Interviewer: The starting design is a nanobody against coenzyme PQQ synthesis protein D from Ignavibacteria.

Target: MFKKNKNLSEVNYLELTPIRNYNHIEEEKNKVSVLVPRFTNKFLVKYLVPRLKSPDIKVKLDKFGSAAWLKADGNKNVQLICDELLSEFGEEINPVVERVTKFYTQLYQYQFISFKELKERK

Nanobody: QVQLVESGGGLVQAGGSLTLSCVASGRTFSNYAMGWFRQAPGKEREFVAAISASGGDTNYADSVKGRFTISRDDAKNTVYLQMNSLKPEETAVYYCAATDLDIISDQLGLYEYWGQGTQVTVSS

Backbone model:
Amino acid sequence: MFKKNKNLSEVNYLELTPIRNYNHIEEEKNKVSVLVPRFTNKFLVKYLVPRLKSPDIKVKLDKFGSAAWLKADGNKNVQLICDELLSEFGEEINPVVERVTKFYTQLYQYQFISFKELKERK
Amino acid sequence: QVQLVESGGGLVQAGGSLTLSCVASGRTFSNYAMGWFRQAPGKEREFVAAISASGGDTNYADSVKGRFTISRDDAKNTVYLQMNSLKPEETAVYYCAATDLDIISDQLGLYEYWGQGTQVTVSS
Repeated sequence: MFKKNKNLSEVNYLELTPIRNYNHIEEEKNKVSVLVPRFTNKFLVKYLVPRLKSPDIKVKLDKFGSAAWLKADGNKNVQLICDELLSEFGEEINPVVERVTKFYTQLYQYQFISFKELKERK
Repeated sequence: QVQLVESGGGLVQAGGSLTLSCVASGRTFSNYAMGWFRQAPGKEREFVAAISASGGDTNYADSVKGRFTISRDDAKNTVYLQMNSLKPEETAVYYCAATDLDIISDQLGLYEYWGQGTQVTVSS
């Protein structure tokens, strides 16, 4: 079964290292739009997508989500990301650990990100 | 599951103002990003405004910027759309929408929950 592990309480989120699965564009005021491909089937991608006006769905993130997305580069664990975001935004982002872990959980469930530590195979 | 019920629609003269409300029931409202969409007769549903679940960020269709304001009151489980300087072409059914992905996106397909809509009619 390929379903993601829903019991994330067994995992210390702060020690996980998020890494983006999709490209993005950066827009005005440091806002990010994530580029989600409309199709993943290899024949549709080769033959249909080049004929479309837009090959991707743009998913616009808010200012906090944009900053968190940009830091999910596979080089920083969630604790470090929280520390950096708190330094960047101050009290505006508090409670930073709760907000950031919730956001990365949502992104993980929608497969927008992976965690490097959870990619291991049995 | 969350259920959404819009209200506040009606008839208003061009140049007038109207406030729409959308009350959410079910799961925790503060977890949802919220949006307003509208559908005029014979047209596809289009984006109007979005507000993040975190509450600090908004996105507006270019056609309504400066005239419409989206806001939320998490204590009342309610999202609002203040519409000022209304134009006849803004006659439509207005829909409230919600998603548990914290976004301010204009993409219909990212919103999982929808209300049944409220009619707004703007007369000359």

How does it sit?

Designer: All structures and outcomes here come from comparing computed models, not from measurement. Numbering is sequential along each chain. CDR3 lies along the target's strand around Val59 and reaches the helix bearing Phe103, Gln106 and Tyr110. CDR2 surrounds target Asp62, and CDR1 meets target Lys102.

Interviewer: What about S52R with S105Q?

Designer: Binder Ser52 hydrogen-bonds to target Asp62, and Ser105 to the backbone of target Lys58. The mutant is predicted to bind far worse than the start. It has no reliable pose; either larger side chain might crowd the interface.

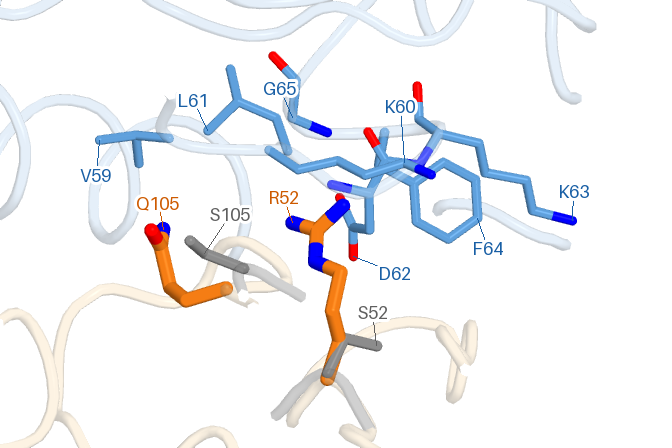
S52R and S105Q overlaid on the earlier pose near target Val59 and Asp62, with old side chains gray, new ones orange and target residues blue. Only one of the repeated predictions is pictured each time, with dashes for its possible hydrogen bonds; only those that persist from model to model count as bonds in the text.

Interviewer: And D57S with L101M?

Designer: Binder Asp57 forms a salt bridge with target Lys31, while Leu101 rests against target Gln106, Tyr110 and Phe112. Predicted binding is far worse, and the placement is uncertain. Losing the salt bridge could matter, but the pair cannot isolate that.

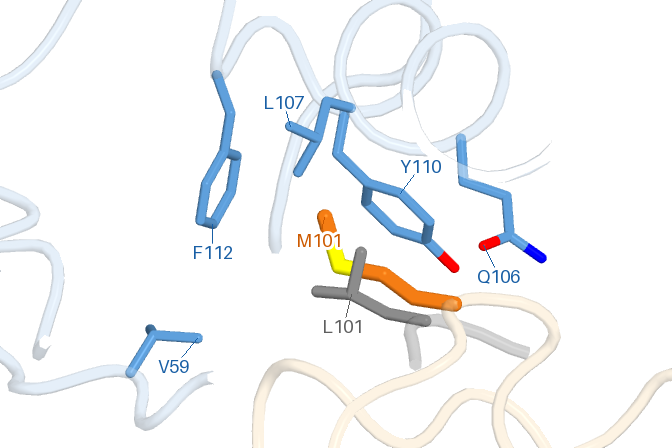
L101M beside target Gln106, Tyr110 and Phe112.

Interviewer: What does I103E do?

Designer: Binder Ile103 only grazes target Val59, Lys60 and Leu61. This swap is predicted to bind worse, with no settled pose. Perhaps a charge is costly there.

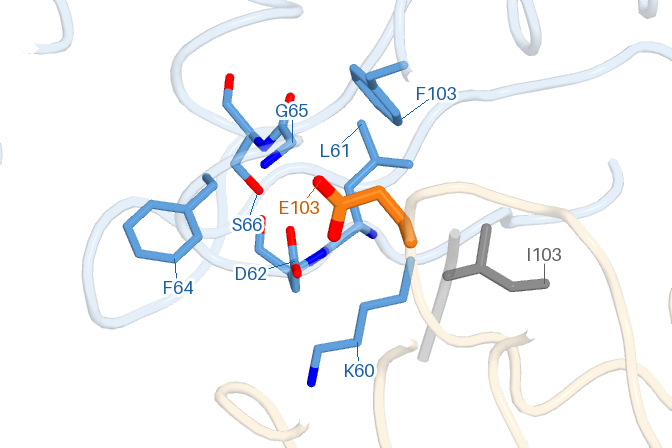
I103E overlaid on the earlier pose near target Lys60, Leu61 and Asp62.

Interviewer: How about N31I?

Designer: Binder Asn31 hydrogen-bonds to target Lys102. The mutant is predicted to bind better and becomes the incumbent, the design that further swaps build on. Isoleucine hardly reaches Lys102, but binder Asp102 gains a backbone hydrogen bond with target Asp62, while two bonds from CDR3's backbone to target Gln106 disappear. The benefit may come from CDR3 resettling.

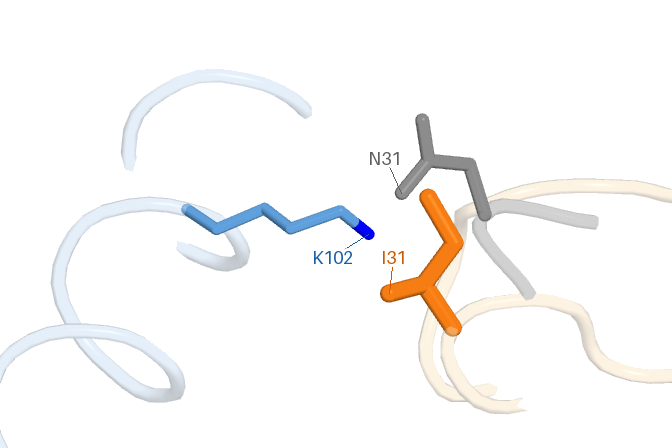
N31I beside target Lys102.

Interviewer: And I103S with Q107M?

Designer: Binder Ile103 brushes target residues 59 to 62, and Gln107 leans on target Ile57. The pair is predicted to bind far worse than the incumbent. No dependable pose emerges to explain it, though Ile103 might support the loop's shape.

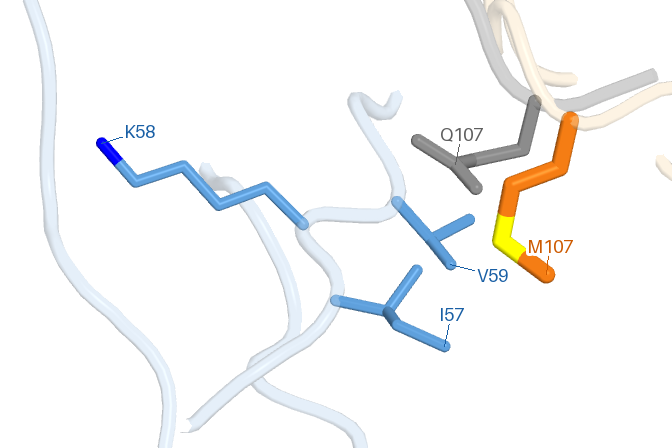
Q107M near target Ile57, Lys58 and Val59.

Interviewer: What about L101M alone?

Designer: Binder Leu101 now touches target Gln106 and Tyr110. With methionine, predicted binding is far better, and the swap is kept. The partners are unchanged, so the flexible chain may simply fit them more comfortably. That casts suspicion on D57S in the earlier pair, although the background differed.

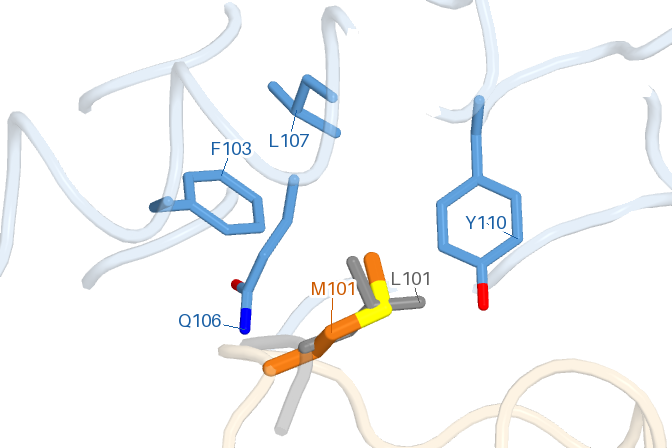
L101M against target Gln106 and Tyr110.

Interviewer: How does S52Y with D106E fare?

Designer: Binder Ser52 sits against target Asp62, and Asp106 skims target Lys58. This mutant is predicted to bind far worse and cannot be placed reliably. I suspect tyrosine's bulk, without excluding the glutamate.

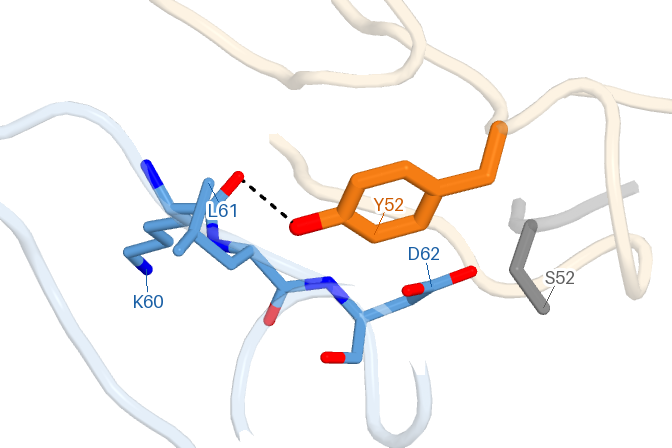
S52Y near target Lys60, Leu61 and Asp62.

Interviewer: And D102T?

Designer: Binder Asp102 touches target Phe103 and shares a backbone bond with target Asp62, bringing two negative charges close. Threonine is predicted to bind far worse. It keeps both contacts and removes the repulsion, so the contacts leave this unexplained.

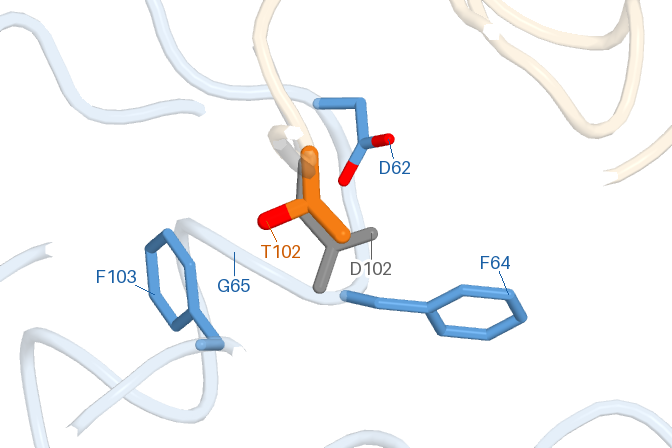
D102T near target Asp62 and Phe103.

Interviewer: What about A53S with D102F?

Designer: Binder Ala53 has no consistent partner, and Asp102 still meets target Asp62 and Phe103. Together the swaps are predicted to bind better, and both join the incumbent. Ser53 hydrogen-bonds to target Arg99. Phe102 keeps the backbone bond and nestles among target Phe64, Gly65, Arg99, Val100 and Phe103. The ring plausibly fills a largely hydrophobic pocket, but neither swap can be credited alone.

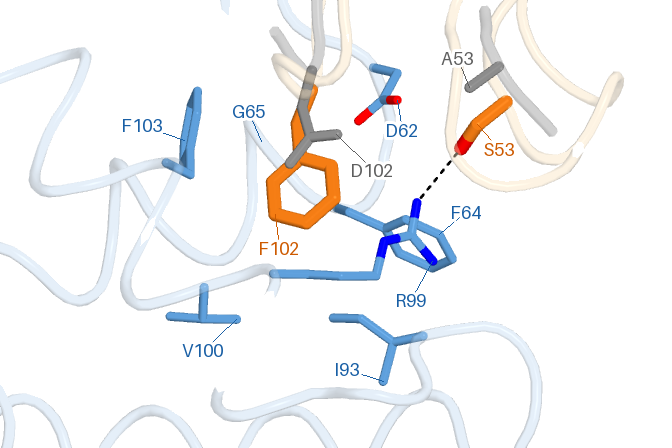
D102F and A53S among target Phe64, Arg99, Val100 and Phe103.

Interviewer: What happens on reversing a swap, with M101L?

Designer: Binder Met101 now contacts target Phe103, Gln106 and Tyr110. Predicted binding is essentially unchanged, so methionine stays. Leucine keeps the first two contacts and loses Tyr110. Methionine's advantage seems to depend on its surroundings, perhaps mattering less beside binder Phe102.

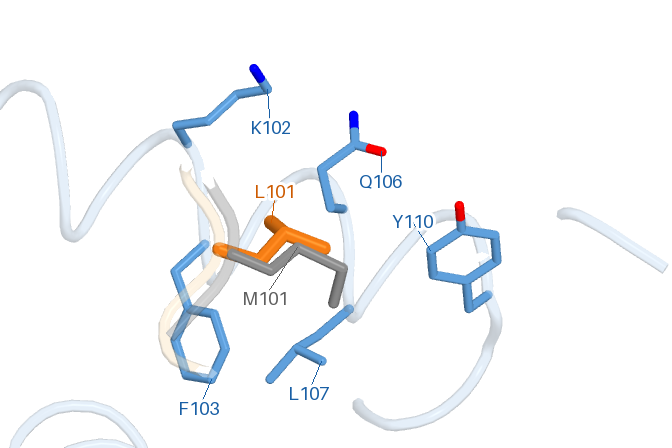
M101L beside target Phe103, Gln106 and Tyr110.

Interviewer: And M101Y?

Designer: It replaces the same methionine against those three helix residues. The prediction is far worse binding. Tyrosine hydrogen-bonds to target Gln106 but loses both aromatic partners, suggesting that its rigid ring fits poorly.

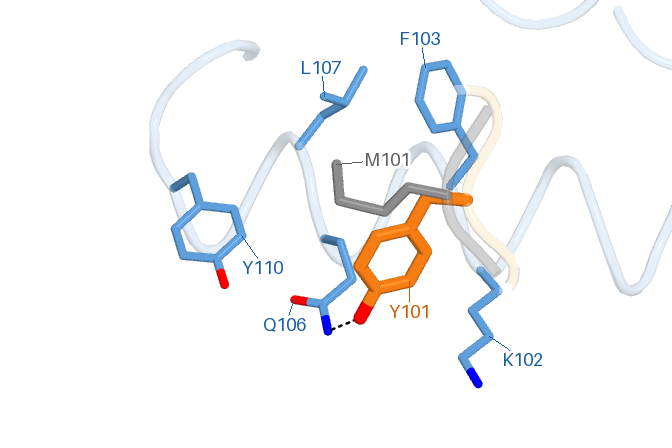
M101Y beside target Phe103, Gln106 and Tyr110.

Interviewer: What does S53Y do?

Designer: Binder Ser53 hydrogen-bonds to target Arg99. The mutant is predicted to bind worse. Tyrosine lies against target Phe64 and Arg99 and bonds to the backbone of target Glu92, while binder Ser54 loses Phe64. The new contacts apparently do not repay those lost.

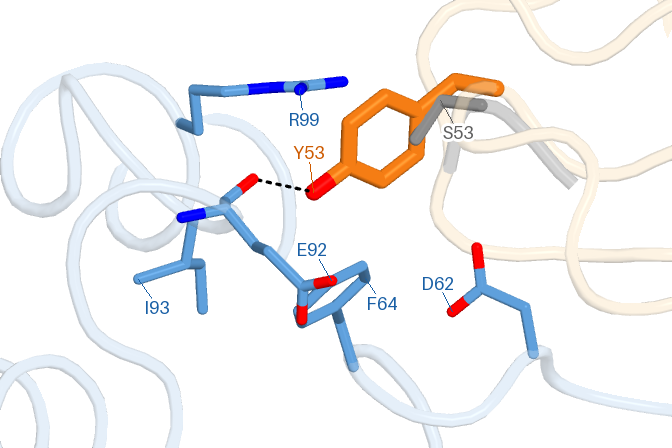
S53Y near target Phe64, Glu92 and Arg99.

Interviewer: How about S52L?

Designer: Binder Ser52 rests on target Asp62. With leucine, the design is predicted to bind far worse. That contact survives, but binder Ser53 loses its bond to target Arg99, and binder Asp57 lets go of target Asp62 and Lys63. Extra bulk probably displaces CDR2, consistent with the arginine and tyrosine mutants.

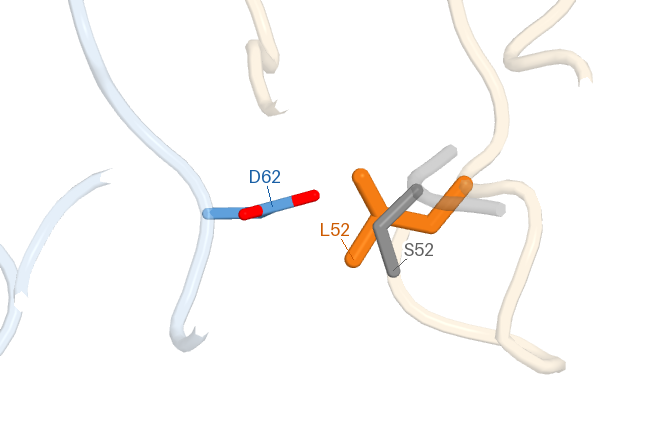
S52L beside target Asp62.

Interviewer: And F102N with I104T?

Designer: Binder Phe102 occupies the pocket by target Phe64, while Ile104 lies against target Lys60 and Asp62. Modelled binding is far worse. Both positions keep their backbone bonds, but asparagine loses most pocket contacts and threonine loses isoleucine's packing. Backbone pairing alone seems insufficient.

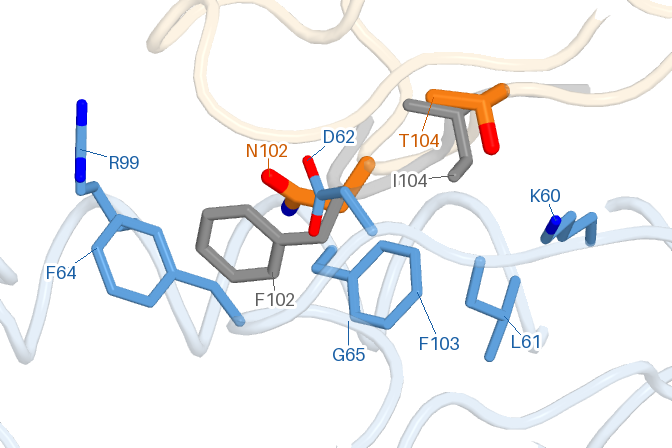
F102N and I104T near target Lys60, Asp62, Phe64 and Phe103.

Interviewer: What about T58S with L110V?

Designer: Binder Thr58 has no regular partner, whereas Leu110 touches target Phe2, Val59 and Tyr110. These swaps are predicted to bind far worse. Ser58 just grazes target Lys60, Val110 makes no lasting contact, and binder Met101 loses target Tyr110. Valine is probably too short, though its effect is not isolated.

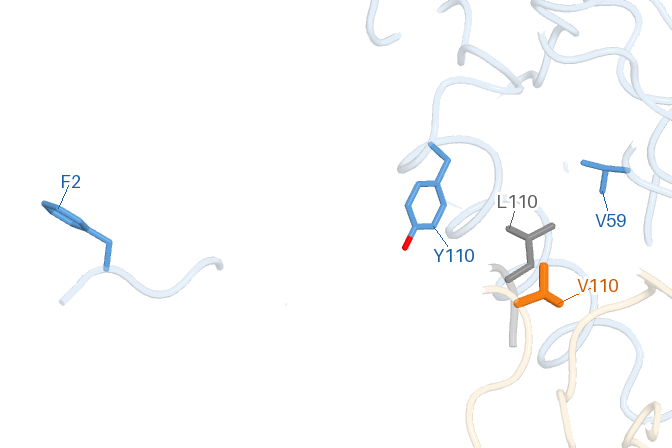
L110V near target Phe2, Val59 and Tyr110.

Interviewer: And D57R with N59R?

Designer: Binder Asp57 pairs with target Lys31 and bonds to the backbone of target Lys63; Asn59 touches target Lys60. Far worse binding is predicted. Arg57 reaches the backbone of target Asn30, but the salt bridge is gone, and Arg59 puts positive charge beside Lys60. This lysine-rich surface likely disfavors arginines.

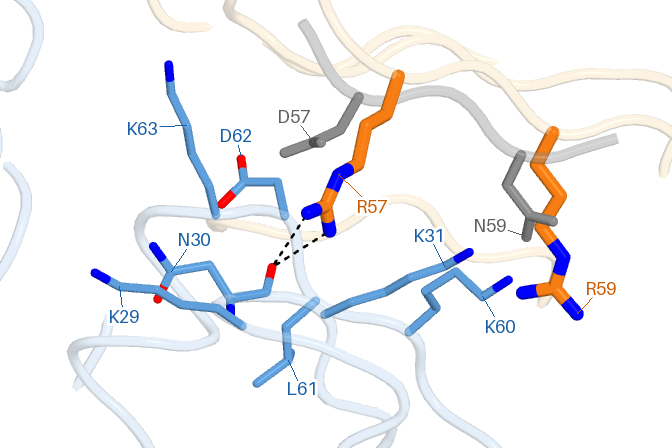
D57R and N59R near target Asn30, Lys31, Lys60 and Lys63.

Interviewer: Which design comes out best overall?

Designer: The one carrying N31I, A53S, L101M and D102F. It is predicted to bind far better than the start, with a confidently modelled interface.

Its sequence: QVQLVESGGGLVQAGGSLTLSCVASGRTFSIYAMGWFRQAPGKEREFVAAISSSGGDTNYADSVKGRFTISRDDAKNTVYLQMNSLKPEETAVYYCAATDMFIISDQLGLYEYWGQGTQVTVSS

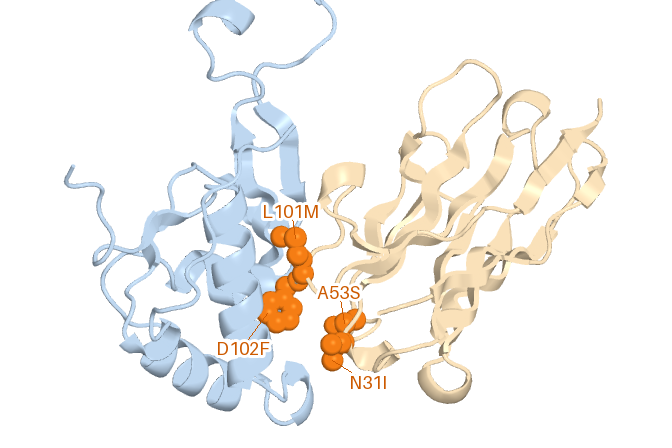
The final complex, target pale blue and binder pale orange, with side chains that differ from the start as orange spheres.

Interviewer: So what does this target want from a binder?

Designer: The predictions favor a CDR3 that pairs its backbone with target Lys60 and Asp62 and surrounds those bonds with hydrophobic packing. On the binder, that means methionine or, in the final setting, leucine at 101, phenylalanine at 102, isoleucine at 103 and 104, and leucine's reach at 110. They also favor isoleucine at binder position 31, small serines at 52 and 53, and an aspartate at 57 facing target Lys31.

They disfavor bulk at binder position 52, tyrosine at 53 or 101, threonine or asparagine at 102, polar replacements for the CDR3 isoleucines, and positive charge facing the target's lysines. Several of these preferences rest on paired swaps, so they are less certain than those seen singly.